Interviewer: What surface of the target does the binder cover?

Designer: A mostly helical patch on an XRE family transcriptional regulator from Oceanospirillales, with hydrophobic side chains, an exposed tyrosine and nearby glutamates. All structures and binding outcomes here are model predictions, with nothing measured in an assay.

Interviewer: The target sequence is: MGQLDTTRRSHVYELLKENAIGPEELAYCLGKEPKVMNAMLRQGSHLHISDDLARQIEQAFSKPAYWLDGELDSHDEPGSVTQH

The starting binder, a nanobody numbered sequentially along its chain, is: QVQLVESGGGLVQPGGSLRLSCAASGSRRRILLMGWYRQAPGKQRELVAHITIINITNYADSVKGRFTISRDNAKNTVYLQMNSLKPEDTAVYYCNEERVYFDSDGYRYYRAGDSWGQGTQVTVSS

Predicted structure:
């Protein structure tokens, strides 16, 4: 649970940096409350990034589905797992 | 380095309609916030309408109910349907990738990006 939210949050921050926008602008463009988005994306937040929101963010940045969730095999997988 | 190409302008009688198009290229990402602006002779460029990636829209009071902004995300293209046109709608119309900022009091501010196209002339006269 915490790992998925951590992975999602990290990828969202990368998108924000690449596009030079902040959490409030993202919230506005997605029809979400800026304060909720800030709380959700804050480092160390315990708030979950829902599957629905993850899919919306991926679509907004033209990423394939589950892009925010990817790279699970690069962190703490004891064997090798290849995803295609 | 988004390139913006406006089209669809022309000469029309009062009460007529026009549909403007704004094609954005030079980037594979979708534009999160796109706006239409207009500039009449002797006046400052003003925001007419904008639309988010999920079709949340906002309109200037002067065009509300007459203009409709829409988008086709697959084509990275934004449209402005202008109905019930009036002589005061005469202007060069531009599209722009916008930014939105929030101040500490929670007010939203919109700012046009630096990249402008040539615009498309709309002239409403008898």
């Amino acid at each position: 649970m915490g790992q998925l939210d951590t992975t999602r949050r990290s990828h969202v921050y990368e998108l924000l940096k690449e596009n030079a926008i902040g959490p409030e602008e993202l919230a506005y463009c997605l029809g979400k409350e800026p304060k909720v988005m800030n709380a959700m994306l804050r480092q160390g937040s315990h708030l979950h990034i829902s599957d629905d929101l993850a899919r919306q963010i991926e679509q907004a940045f033209s990423k394939p589905a589950y892009w925010l969730d990817g790279e699970l095999d690069s962190h703490d997988e004891p064997g090798s797992v290849t995803q295609h | 380095q988004v390139q913006l190409v406006e089209s669809g302008g022309g000469l029309v009688q009062p009460g007529g309609s026009l549909r403007l198009s704004c094609a954005a290229s030079g980037s594979r990402r979708r534009i999160l916030l796109m706006g239409w602006y207009r500039q009449a002779p002797g006046k400052q460029r003003e925001l007419v309408a904008h639309i988010t990636i999920i079709n949340i829209t906002n309109y200037a009071d002067s065009v509300k109910g007459r203009f409709t902004i829409s988008r086709d995300n697959a084509k990275n293209t934004v449209y402005l349907q202008m109905n019930s046109l009036k002589p005061e709608d005469t202007a060069v119309y531009y599209c722009n990738e916008e930014r939105v900022y929030f101040d500490s009091d929670g007010y939203r501010y919109y700012r046009a990006g630096d990249s402008w196209g040539q615009g498309t002339q709309v002239t409403v006269s008898s």

What do I53W and R99T do?

Designer: The binder's I53, in CDR2, rests on target A60. Its R99, in CDR3, forms a salt bridge with E25, hydrogen-bonds to the A20 backbone and touches I21. The modelled interaction gets weaker, with no reliable pose. Losing the charge pair or crowding A60 could explain it.

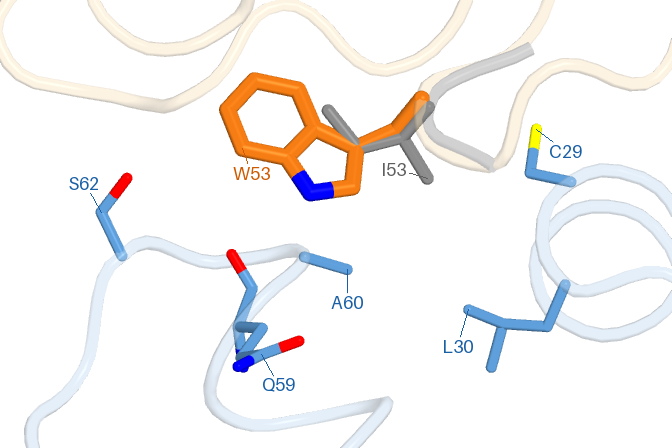
I53W on the earlier design's pose near target A60, with the old side chain gray, the new one orange and target residues blue. Dashes in these pictures mark polar contacts in a single prediction; the text goes by what most predictions agree on, which may be fewer bonds.

Interviewer: How about R30H with Y110K?

Designer: R30, in CDR1, hydrogen-bonds to target S62, while Y110, in CDR3, lies against target Y28 and hydrogen-bonds to it. The modelled interaction holds about level, and the template, our running best, stays. H30 touches target F61 and its backbone bonds to N19, perhaps offsetting K110's lack of lasting contact.

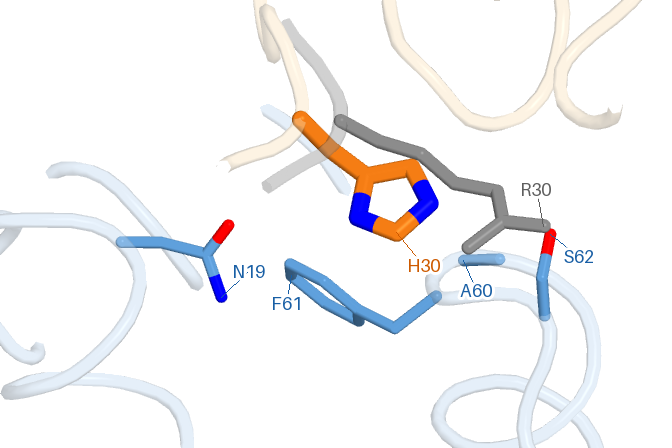
R30H near target N19, F61 and S62, with the old binder laid onto the new pose.

Interviewer: And R29F with L32Y?

Designer: In CDR1, R29 hydrogen-bonds to target N19, and L32 nestles against C29, A60 and F61. This candidate weakens the modelled interaction and has no trustworthy pose. Phenylalanine cannot make that hydrogen bond, and tyrosine's hydroxyl may suit the hydrophobic patch poorly.

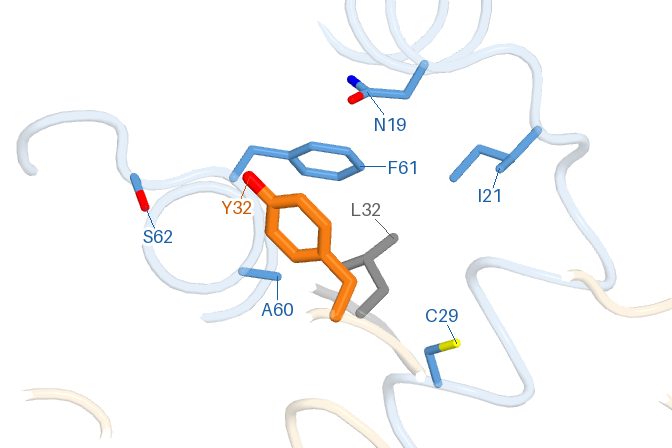
L32Y on the earlier design's pose near target C29, A60 and F61.

Interviewer: What happens with I56M, R99Y and F102N?

Designer: I56, in CDR2, grazes target Y28, L30 and G31. R99 pairs with E25, and F102, in CDR3, covers E24, Y28 and P34. The modelled interaction is weaker, and the pose uncertain. Removing both a salt bridge and a well-packed ring is a plausible cause.

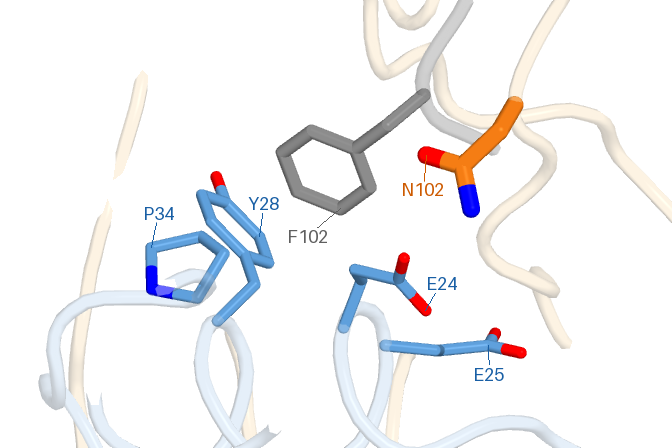
F102N on the earlier design's pose near target E24, Y28 and P34.

Interviewer: What about H50Y, R99M and V100K?

Designer: H50, in CDR2, hydrogen-bonds to target Y28. Beside R99 and its salt bridge, V100 sits against target E25 and Y28, its backbone bonding to E25. The modelled interaction weakens, leaving no dependable pose. A neighbouring lysine apparently cannot stand in for R99, though any of these edits could be responsible.

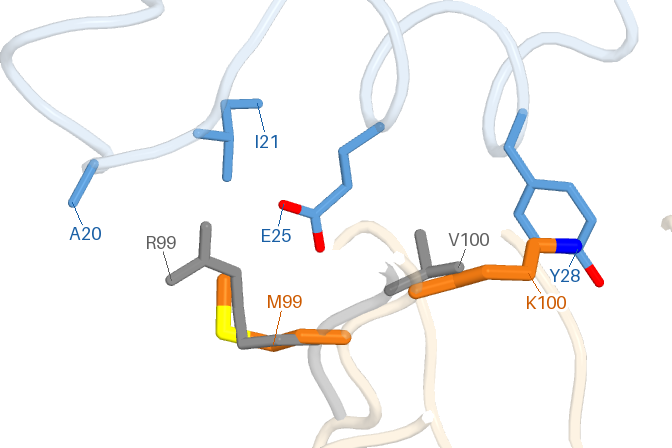
V100K and R99M on the earlier design's pose near target A20, I21, E25 and Y28.

Interviewer: How do N58E and Y110F fare?

Designer: N58, in CDR2, has no lasting contact, and Y110 both touches and hydrogen-bonds to target Y28. The modelled interaction gets stronger, so this candidate becomes the template. F110 keeps the ring contact, and E58 just reaches Y28. The hydroxyl seems dispensable, but the credit could belong to either edit.

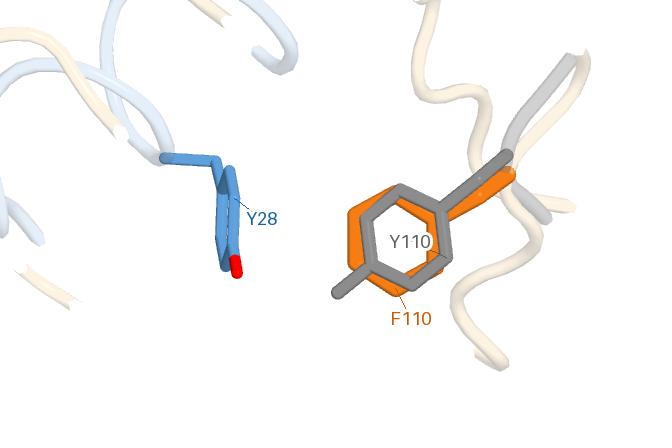
Y110F beside target Y28.

Interviewer: And H50W alone?

Designer: In this template, H50 only brushes target Y28. The edit strengthens the modelled interaction and is carried forward. W50 hydrogen-bonds to Y28, probably because the larger indole ring brings its NH within reach. Binder R29 also gains packing against target N19, and R30 a bond to the A60 backbone.

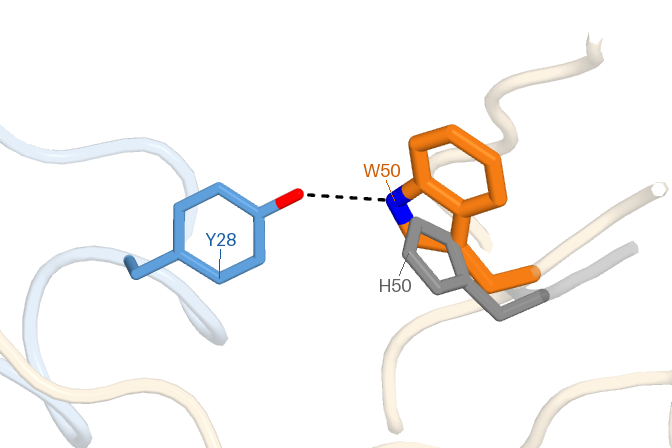
H50W beside target Y28.

Interviewer: What comes of I54F, V100R and F110W?

Designer: I54, in CDR2, leans on target L30, V100 on E25 and Y28, and F110 on Y28. The modelled interaction becomes far weaker, with no credible pose. Each edit adds bulk at an existing contact, so crowding is a reasonable guess.

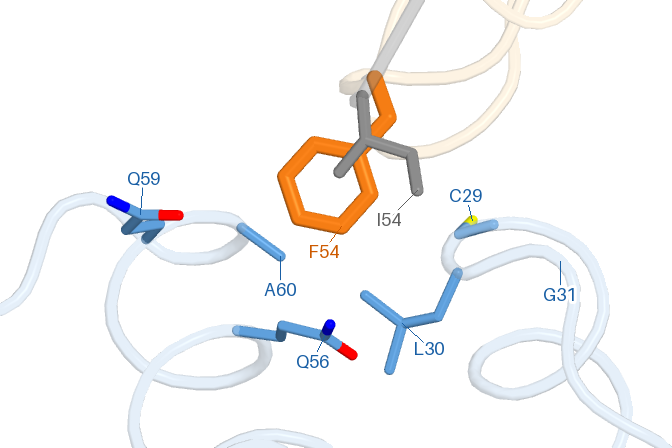
I54F near target C29, L30 and G31.

Interviewer: Suppose we take W50H with Y107N?

Designer: W50 hydrogen-bonds to target Y28, while Y107, in CDR3, has no stable contact. A weaker modelled interaction results. H50 merely skims Y28, N107 stays out of contact, and binder R30 loses its hold on N19, A60 and F61. Since H50W helps on its own, reversing it is the likely cause.

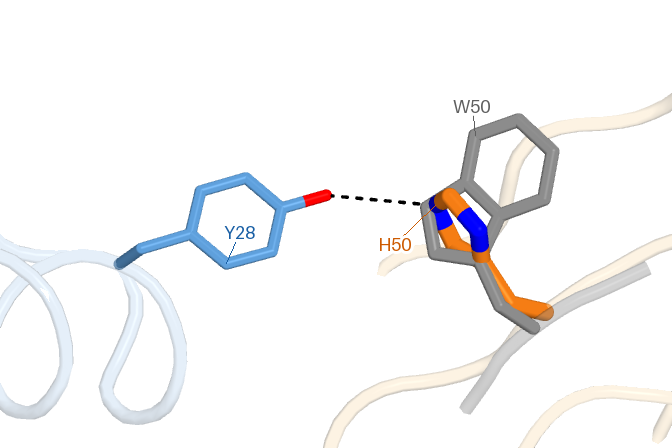
W50H beside target Y28.

Interviewer: What of R28S, R30I and E98P?

Designer: The binder's R28, in CDR1, makes no lasting contact, and E98, in CDR3, grazes target E25. R30 touches F61 and hydrogen-bonds to N19, A60 and S62. The modelled interaction grows stronger, and all three edits enter the template. I30 keeps the F61 contact and the backbone bond to N19, S28 stays clear, and P98 still grazes E25. The contacts don't explain the gain, though proline might stiffen the loop or relieve repulsion from E25.

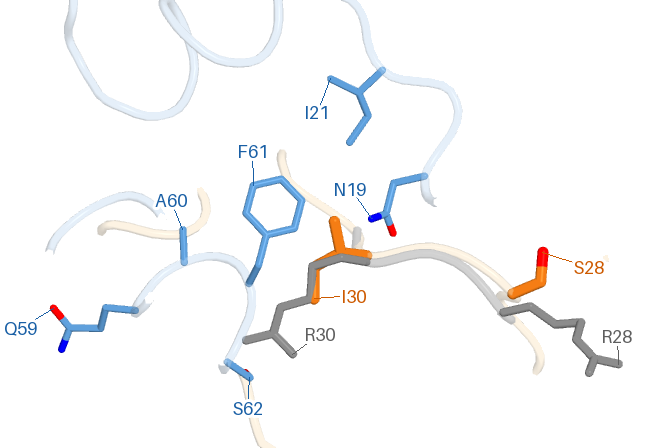
R30I and R28S near target N19, A60, F61 and S62.

Interviewer: And L33A with I54T?

Designer: L33, in CDR1, lightly touches target C29, and I54 rests on L30. Here the modelled interaction is much weaker. A33 still brushes C29, and T54 keeps L30 while adding a bond to the C29 backbone, but binder F110 loses Y28. That hydrogen bond may not repay the loss of hydrophobic bulk.

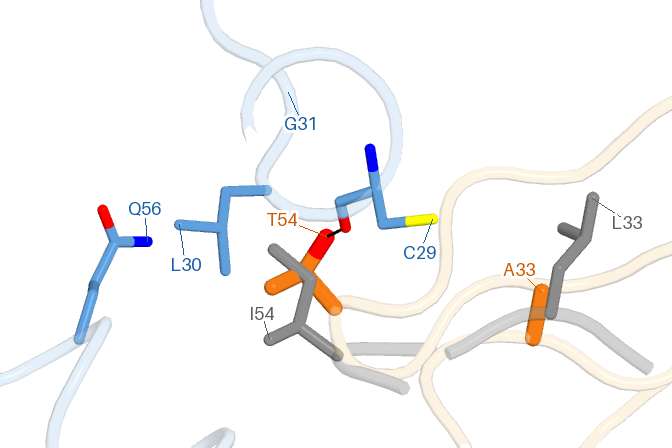
I54T and L33A near target C29 and L30.

Interviewer: How about F102Y and F110L?

Designer: Both phenylalanines press against target Y28, and F102 also meets E24 and P34. The modelled interaction weakens sharply. Y102 retains E24 and P34, but neither new residue holds Y28, and binder R29 and I30 let go of N19. The loss of aromatic packing around Y28 probably matters.

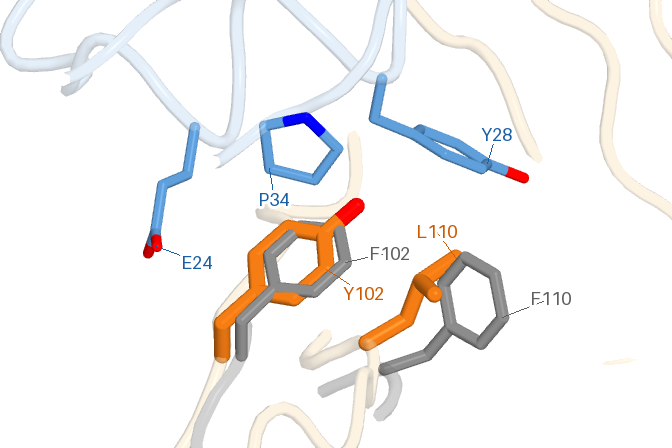
F102Y and F110L near target E24, Y28 and P34.

Interviewer: What do L33E and F102G do?

Designer: L33 sits lightly against target C29, while F102 spans E24, Y28 and P34. They leave the modelled interaction far weaker, without a reliable pose. Glycine removes the whole ring, and glutamate puts a charge by a hydrophobic patch; either could be costly.

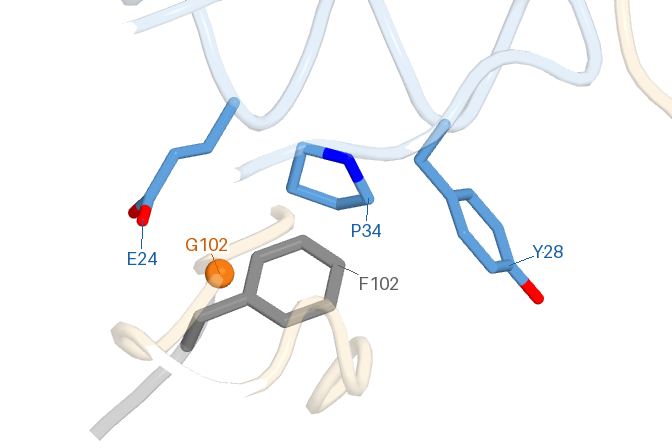
F102G on the earlier design's pose near target E24, Y28 and P34.

Interviewer: And R108Y with F110Y?

Designer: R108, in CDR3, lies along target Y28 and hydrogen-bonds to it, and F110 touches the same residue. The modelled interaction gets much weaker. Both new tyrosines contact Y28, with Y110 hydrogen-bonding to it, while binder V100 loses its packing on E25. The contacts hardly explain so large a drop, though arginine may fit here better than another ring.

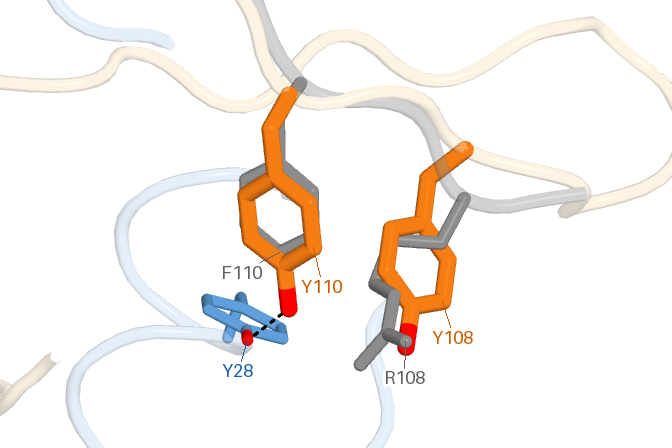
R108Y and F110Y beside target Y28.

Interviewer: What happens with T52V, I53T and V100M?

Designer: T52, in CDR2, touches target C29 and hydrogen-bonds to its backbone. I53 meets A60, and V100 meets E25 and Y28. The modelled interaction is far weaker, and no convincing pose emerges. Valine lacks threonine's hydroxyl, and methionine may be too long for V100's place, but neither explanation is tested alone.

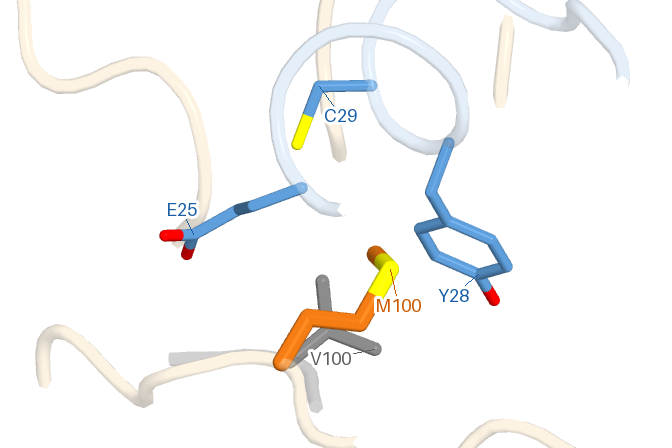
V100M on the earlier design's pose near target E25, Y28 and C29.

Interviewer: And L32W with L33I?

Designer: L32 now contacts target I21 and C29, and L33 only skims C29. The modelled interaction gets stronger, making this the template. W32 spreads across I21, L26, C29, A60 and F61, while I33 settles against Y28 and C29. Fuller hydrophobic packing probably outweighs what slips away: binder R29 and I30 lose N19, and I53 loses A60. Given W32's fit, size alone is unlikely to explain the candidate containing L32Y.

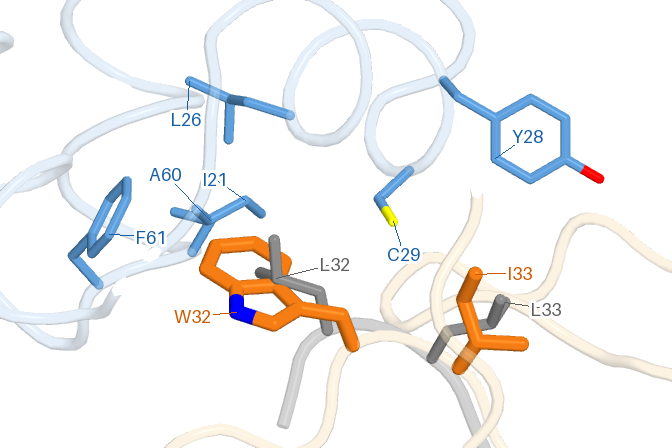
L32W and L33I near target I21, L26, Y28, C29, A60 and F61.

Interviewer: Which design comes out best overall?

Designer: That one, with a confident predicted interface and a modelled interaction far stronger than at the start. It carries R28S, R30I, L32W, L33I, H50W, N58E, E98P and Y110F.

Its sequence is: QVQLVESGGGLVQPGGSLRLSCAASGSSRIIWIMGWYRQAPGKQRELVAWITIINITEYADSVKGRFTISRDNAKNTVYLQMNSLKPEDTAVYYCNEPRVYFDSDGYRYFRAGDSWGQGTQVTVSS

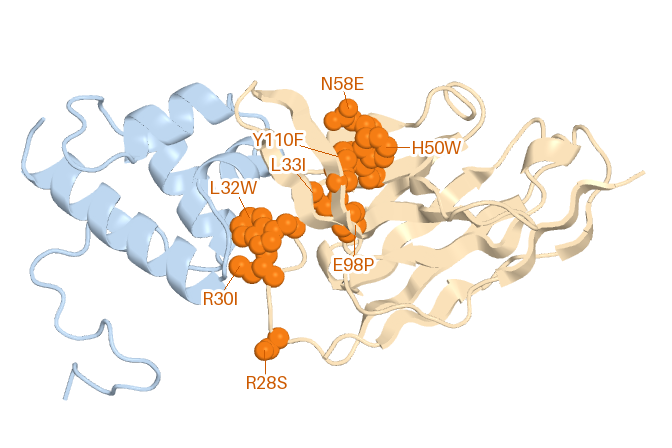
The final complex, with the target pale blue, the binder pale orange and side chains that differ from the start as orange spheres.

Interviewer: So what does this target want from a binder?

Designer: The predictions favor surrounding target Y28 with hydrogen-bond partners, binder W50 and E58, and with packing from V100, F102, R108 and F110. They favor hydrophobic side chains in CDR1: a broad W32 over the patch from target I21 to F61, I33 by C29, and I30 against F61. Binder R99 supplies a positive charge for target E25, T52 a hydroxyl for the C29 backbone, and I54 a nonpolar partner for L30.

They disfavor replacing R99, lengthening V100, altering F102 or R108, and putting small or charged residues at binder position 33. Those cautions come from combined edits, so each is tentative; only the benefit of W50 is shown in isolation.